A binder for this site has to cope with mixed chemistry: acidic side chains, histidines and greasy leucines lie close together, along with strands whose backbones can make hydrogen bonds. The surface belongs to an HU family DNA-binding protein from Ferrimonas, and the binder was a nanobody of 122 residues, numbered sequentially along its chain. The structures and outcomes below were all computed, with predicted interface scores standing in for measured affinities.

Target: MNRTQLIKRMAQLSDLPQTTCKATLTQLEAVICKALHEGETVYLPKLGVFEIRHHLPRSGRNPQTGAEIQIPLRTVAAFKPASQLKQAVSG

Starting nanobody: QVQLQESGGGLVQAGGSLRLSCAASGRTEIILLMGWFRQAPGKEREFVAAVQWRTGTTYNADSVKGRFTISRDNAKNTVSLQMNSLKPEDTAVYYCAAIDRNKLPYGGVHYWGQGTQVTVSS

Structure prediction before any mutation:
């Protein structure tokens, strides 16, 4: 199911116009992106948690030279599924 | 556009404790992550601990886990590092570090303090 198909299904279930569903979904996406950019967490209790995670720096080794290499700190977006969402696929 | 100033370094015997503090000034609203690195003579700078500014989530290197505790004071724009059960191997210059949320996605630290010396005698 792609984004267009999702919007159509939202419109069918809600009896709202597709343009209304598209606009609402677009604002949800924008709100989540802005919140994570600000370093906040977004909770959707039936779906899960949007958050940022920091992968700590670590040392590695170049297998050809044996030289130590530094793996830098990285910040990534992450999603933690709620138990209700996990139950939907695994019971 | 963020300035970081460390304090609290010094000389301590093995098994002792120290508390480091770092004050941020300037455009502190851009701080996403703030914390500590350290560098011993002849070694590369290594991560020690950090806290995510908005959530309070903490991160610790394995070498200091259970001995060091990082905390944040929102009102003072400061982070503190409580260092307990200190070992000679903890001897290093400790640097305050901050990540600017507007300079992602590239890794690494965007702002550094000048450093404070911690020396642990055996």
């Amino acid at each position: 199911m792609n984004r267009t198909q999702l919007i159509k299904r939202m419109a069918q279930l809600s009896d709202l116009p597709q343009t209304t569903c598209k606009a609402t979904l677009t604002q949800l996406e924008a709100v989540i992106c802005k919140a994570l950019h600000e370093g906040e967490t977004v909770y959707l209790p039936k779906l899960g948690v949007f958050e940022i995670r920091h992968h700590l720096p670590r040392s590695g080794r170049n297998p050809q030279t044996g030289a130590e290499i530094q793996i830098p700190l990285r910040t990534v977006a992450a999603f933690k599924p709620a138990s209700q969402l996990k139950q939907a696929v695994s019971g | 556009q963020v300035q970081l100033q460390e304090s609290g370094g010094g000389l301590v015997q093995a098994g002792g404790s120290l508390r480091l503090s770092c004050a941020a000034s300037g455009r502190t609203e851009i701080i996403l992550l703030m914390g500590w690195f350290r560098q011993a003579p002849g070694k590369e700078r290594e991560f020690v601990a950090a806290v995510q500014w908005r959530t309070g989530t903490t991160y610790n290197a394995d070498s200091v886990k259970g001995r060091f505790t990082i905390s944040r004071d929102n009102a003072k724009n400061t982070v503190s590092l409580q260092m307990n059960s200190l070992k000679p191997e903890d001897t290093a210059v400790y640097y305050c570090a901050a990540i600017d949320r507007n300079k992602l996605p590239y890794g690494g630290v965007h702002y550094w303090g000048q450093g404070t010396q911690v020396t642990v005698s055996s």

Each step tested a few swaps against the baseline, the best design up to that point. Swaps always refer to the nanobody.

The first step was L32N/L104N, and the modelled interface deteriorated sharply. Leu32 in CDR1 had rested against the target's Ile52 and His54, and Leu104 in CDR3 against its Thr75. With both changed to asparagine, the nanobody could not be placed reliably. A polar amide is a poor replacement for a greasy contact, though either swap could have been responsible.

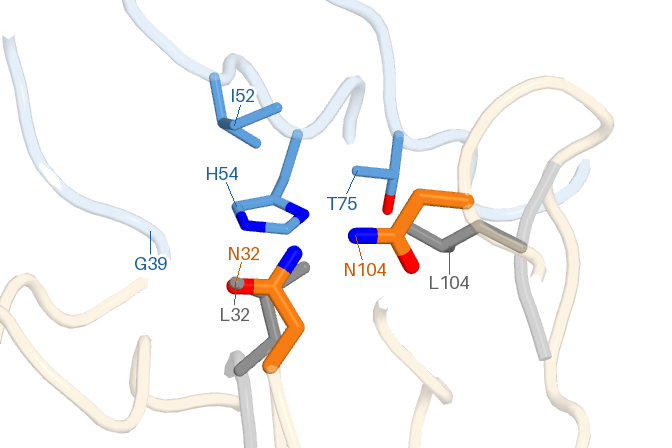
L32N/L104N beside target Gly39, Ile52, His54 and Thr75, with old side chains gray, new ones orange and target residues blue. Each close-up shows one of several predicted models, with close polar atoms joined by dashes; the discussion ignores those that don't recur across predictions.

Next came Q52I/N102R, predicted to weaken binding greatly. Gln52 in CDR2 had hydrogen-bonded to the target's Gly39 backbone and to its His54, while Asn102 in CDR3 bonded to target His37. Isoleucine has no polar group to offer, and arginine is much longer than asparagine. Losing those bonds may explain why no dependable binding mode emerged.

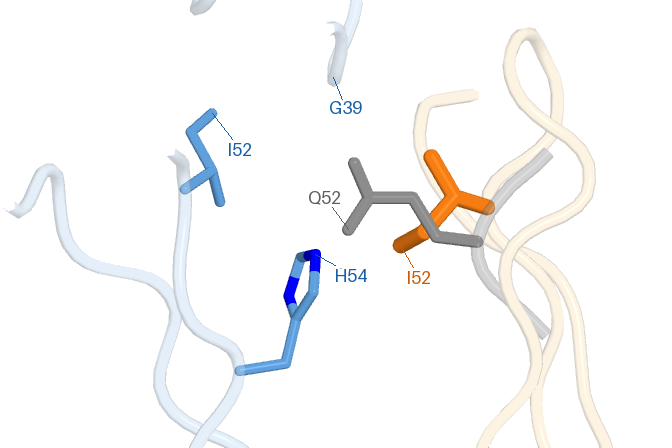
Q52I with target Gly39, Ile52 and His54.

Q52K/Y59R was far inferior by the score, and its position on the target was uncertain. Besides replacing the glutamine, it removed CDR2's Tyr59, whose ring had lain against target His54 and Leu56. Flexible, positively charged chains probably made poor substitutes for a neutral amide and a flat ring.

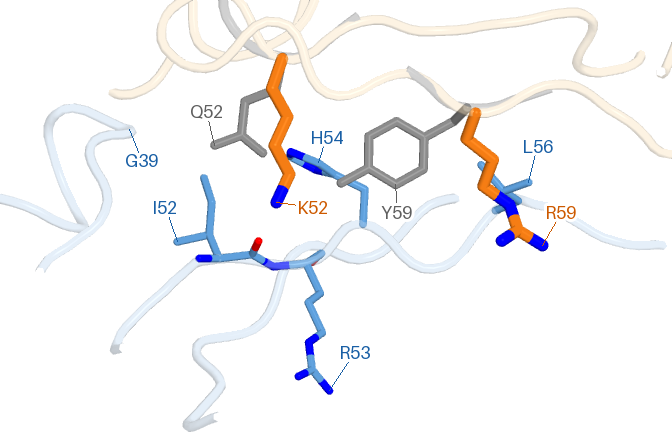
Q52K/Y59R laid onto the earlier design's pose, with target Gly39, Ile52, Arg53, His54 and Leu56.

With T55A/Y106E, the modelled interface improved, giving a new baseline. Position 55 in CDR2 only grazed target Gly39 and Thr41 before and after, and position 106 in CDR3 had no lasting contact in either form.

The changes appeared elsewhere. The nanobody's Gln52 moved its backbone-directed hydrogen bond from target Gly39 to target Ile52, and its side-chain packing from that isoleucine to target His54. Tyr59 gained a bond to the backbone of this histidine, while Leu32 lost touch with it. CDR2 may have settled more favorably along the target's strand, but the contacts did not reveal which swap caused that.

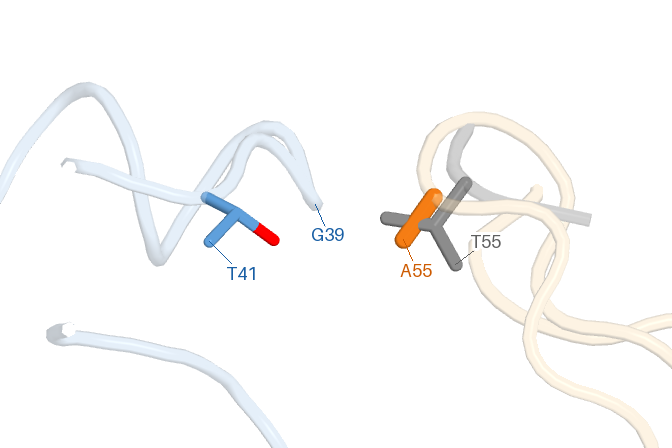
T55A near target Gly39 and Thr41.

On this baseline, Q52I/K103Y was predicted to destabilize the complex severely, and it produced no trustworthy placement. Lys103 in CDR3 had made no persistent contact, whereas the nanobody's Gln52 had been bonding to the target's Ile52 backbone and His54. That made the lost amide the likelier cause, although the new tyrosine could have contributed.

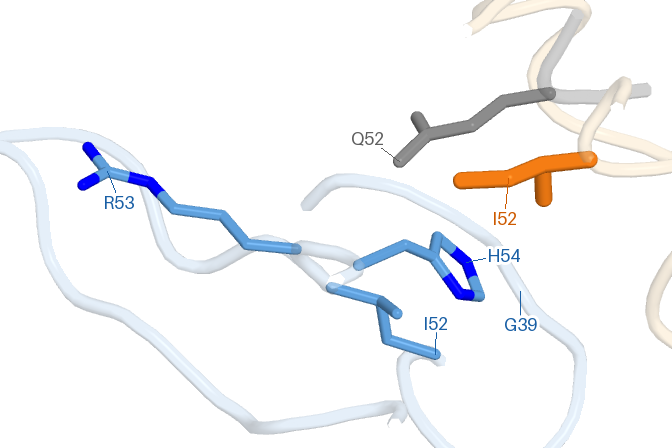
Q52I with target Gly39, Ile52, Arg53 and His54.

The triple swap W53R/R54L/R101K proved superior by the score and was carried forward. In CDR2, position 53 stayed clear of the target, while Arg54 gave up salt bridges to target Glu38 and Glu40 and the leucine replacing it simply leaned on target Gly39. In CDR3, Arg101 had touched target His37 and Glu38, and the new lysine formed a salt bridge with that glutamate.

Glu38 had thus changed partners. Salt bridges compete with water, so one well-placed lysine may have sufficed, though no swap could be credited alone.

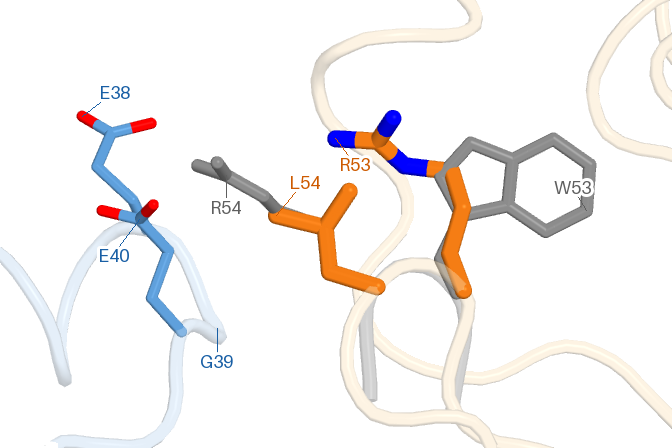
W53R/R54L with target Glu38, Gly39 and Glu40.

L33I/L54Y followed, and the modelled interface deteriorated badly, leaving the binding mode unresolved. Leu33 in CDR1 had been in contact with target His54, and the nanobody's Leu54 with target Gly39. Isoleucine branches closer to the backbone than leucine, and tyrosine brings a wide, rigid ring, so either may have fitted poorly.

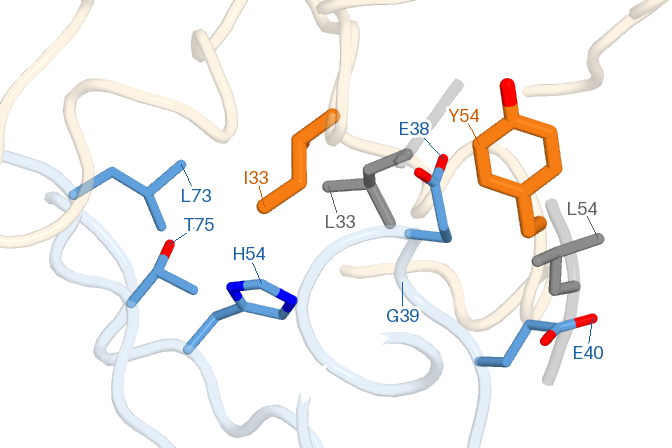
L33I/L54Y among target Glu38, Gly39, Glu40, His54, Leu73 and Thr75.

L54M/I99V left the score essentially unchanged, and the baseline stayed. Methionine kept the contact with target Gly39 and reached Glu40 too. In CDR3, Ile99 had sat against target Leu73, but the shorter valine only brushed Leu73 and Thr75. A small gain may have offset a small loss, or neither swap mattered much.

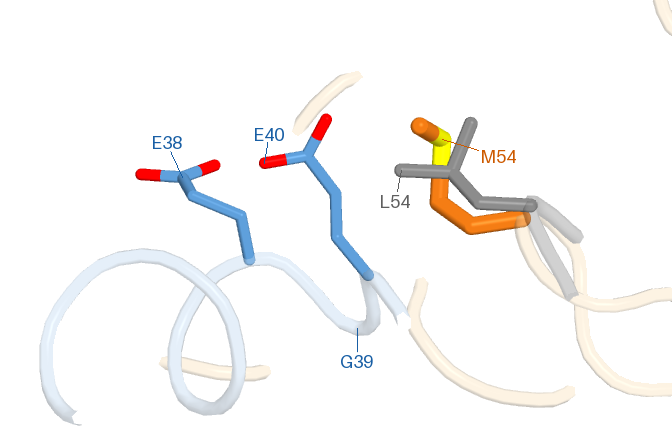
L54M beside target Glu38, Gly39 and Glu40.

For L32Y/Q52E, the prediction was much weaker binding, with no convincing arrangement of the two proteins. Tyrosine added bulk where Leu32 had met the target's Ile52. Glutamate kept the shape of the nanobody's Gln52 but lacked its hydrogen-bond donor, which could have cost the bond to the target's backbone.

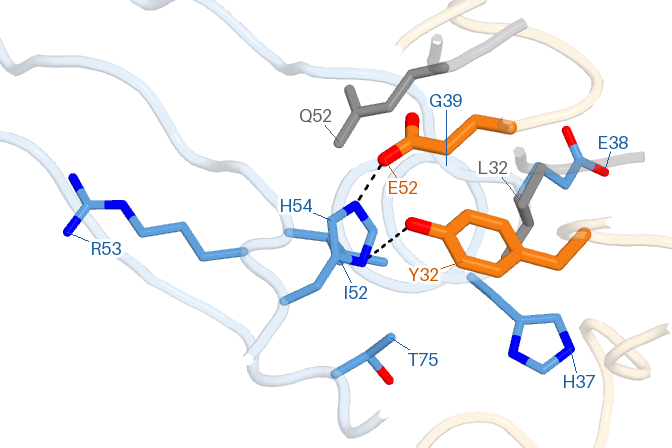
L32Y/Q52E with target His37, Glu38, Gly39, Ile52, Arg53, His54 and Thr75.

The K101L/N102F step came out far inferior by the score. Lys101 had paired with target Glu38, and Asn102 with target His37, both at the end of a helix. Leucine and phenylalanine could supply neither the salt bridge nor the hydrogen bond, a plausible reason why the complex could not be modelled with any certainty.

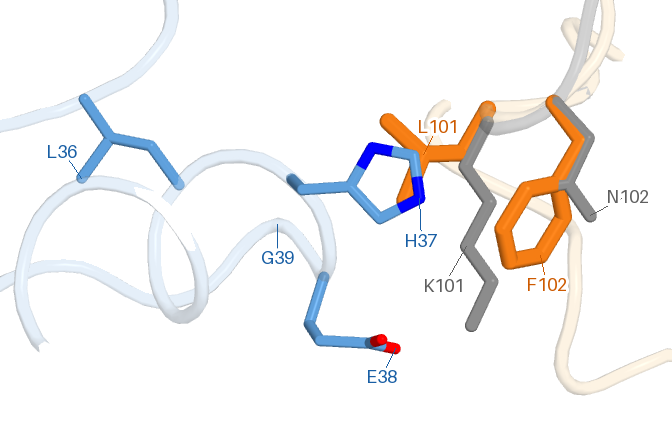
K101L/N102F laid onto the earlier design's pose, near target Leu36, His37, Glu38 and Gly39.

Q52F/G108I was predicted to destabilize the complex greatly and again gave no reliable placement. Phenylalanine could not reproduce the glutamine's bond to the target's Ile52 backbone. Gly108 in CDR3 had made a backbone-to-backbone hydrogen bond with target Leu73, and a branched side chain may have obstructed that close approach.

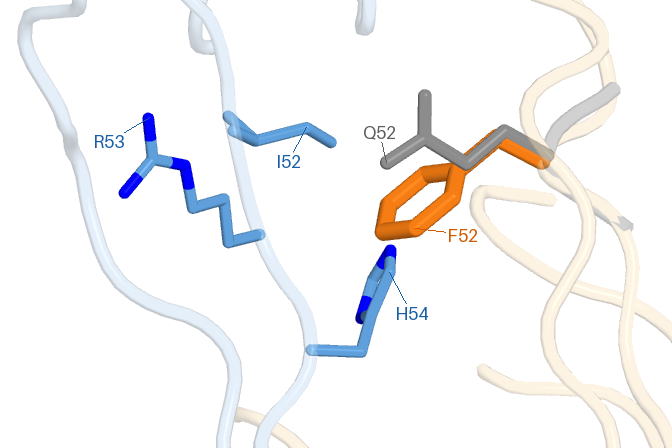
Q52F laid onto the earlier design's pose, with target Ile52, Arg53 and His54.

N102D/L104N was predicted to strengthen binding and became the baseline. Aspartate, about the same size as asparagine, kept the hydrogen bond to target His37, and its charge may have made it a better acceptor. Asn104 let go of target Thr75, so the leucine's contact there was apparently dispensable. In hindsight, this pointed to L32N as the likelier problem in the first step, although the surrounding sequence had changed since then.

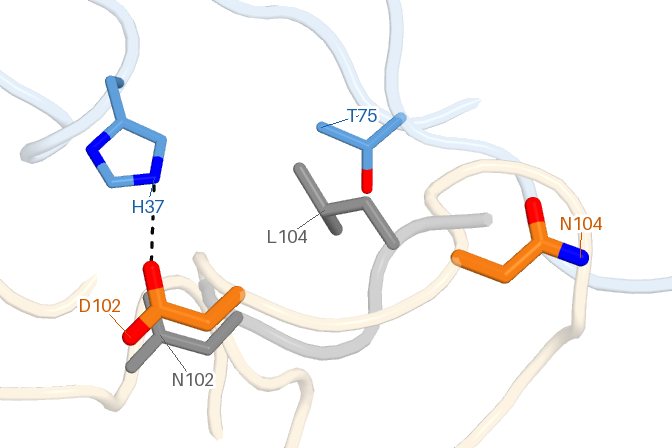
N102D/L104N with target His37 and Thr75.

After L32V/G108R, the modelled interface deteriorated steeply. Where Leu32 had pressed against the target's Ile52, the shorter valine only skimmed it and its neighbors. Arg108 hardly reached target Leu73, whose backbone bond passed to the nanobody's Gly107. Leu33 also lost its contact with target Leu73, and framework Phe47 lost target Pro57. Together, these changes suggested that the nanobody had shifted into a looser fit.

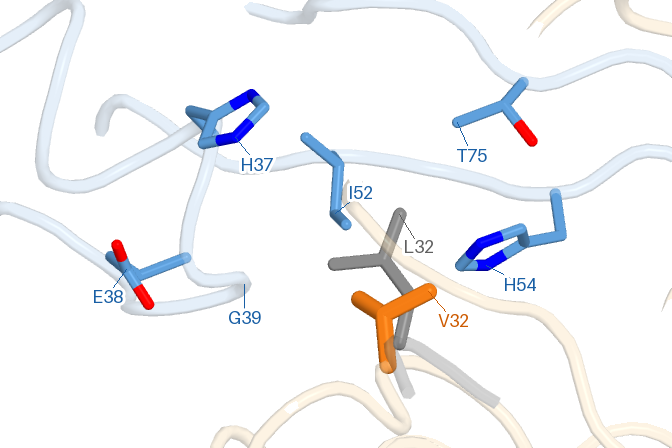
L32V among target His37, Glu38, Gly39, Ile52, His54 and Thr75.

L32H/Y59D was predicted to weaken binding drastically, and no credible binding mode remained. Histidine put a polar ring where leucine had met the target's Ile52. Aspartate was probably too short to replace Tyr59, which had covered target His54 and Leu56 while bonding to the histidine's backbone.

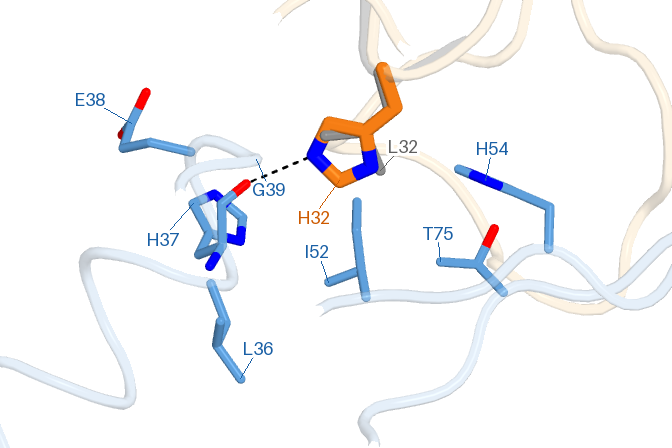
L32H with target Leu36, His37, Glu38, Gly39, Ile52, His54 and Thr75.

L33P/Y59F was far inferior by the score, with the docking again in doubt. Leu33 had bridged target His54 and Leu73, and proline could both shrink that contact and distort the backbone. Phenylalanine kept the ring of Tyr59 but lacked the hydroxyl needed for its hydrogen bond. Paired with a proline, however, this was no clean test of the hydroxyl.

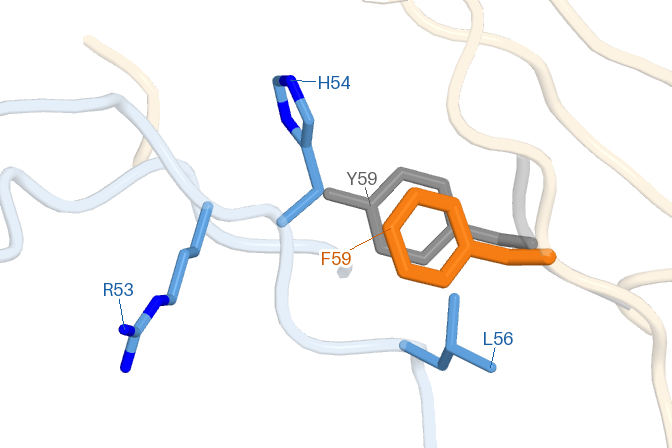
Y59F laid onto the earlier design's pose, beside target Arg53, His54 and Leu56.

L54G/D102E was predicted to destabilize the complex substantially. Glycine retained only a faint touch on target Gly39. Glutamate kept the charge of Asp102 but lost the bond to target His37, suggesting that length mattered there. New contacts did not compensate: the nanobody's Leu32 met target His54, Ala55 made a backbone bond with target Gly39, and Glu106 reached target Arg74.

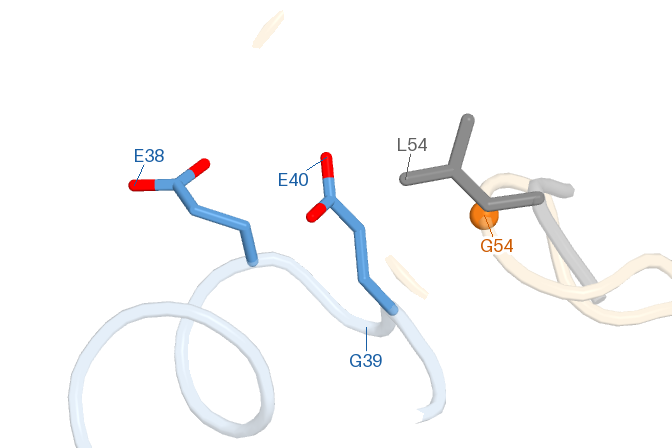
L54G near target Glu38, Gly39 and Glu40.

The best design overall was therefore the baseline reached with N102D/L104N, carrying W53R/R54L/T55A/R101K/N102D/L104N/Y106E. It was far superior to the start by the score, though its predicted interface was only moderately confident.

Final nanobody: QVQLQESGGGLVQAGGSLRLSCAASGRTEIILLMGWFRQAPGKEREFVAAVQRLAGTTYNADSVKGRFTISRDNAKNTVSLQMNSLKPEDTAVYYCAAIDKDKNPEGGVHYWGQGTQVTVSS

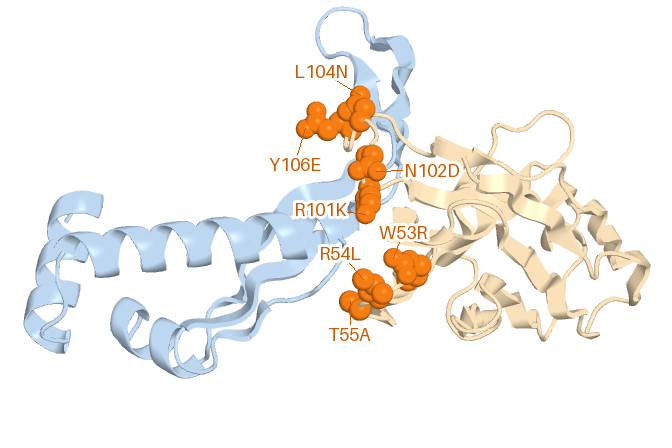
The whole final complex, with the target pale blue, the nanobody pale orange and side chains that differ from the start as orange spheres.

The predictions favor a binder that meets the target's strand at Ile52 and His54 with both greasy contacts and hydrogen bonds. On the nanobody, that meant leucines at 32 and 33 for packing, and Gln52 and Tyr59 for bonds to the target's backbone. Framework Phe37 and Phe47 covered target Pro57, and in CDR3, Ile99 and the backbone of Gly108 held target Leu73, with Pro105 against target Thr75. Framework Glu44 bonded to target Gln70 but sat near the like-charged Glu68, a possible liability that went untested.

Around the end of the target's helix, the predictions favor Lys101 facing Glu38, a short hydrogen-bond acceptor such as Asp102 facing His37, and leucine or methionine at nanobody position 54 against Gly39.

They argue against replacing the nanobody's Leu32, Leu33, Gln52, Tyr59 or Gly108, against long or bulky side chains at 102, and against glycine or tyrosine at 54. Because every swap came with at least one other, these cautions apply most firmly to the combinations tried.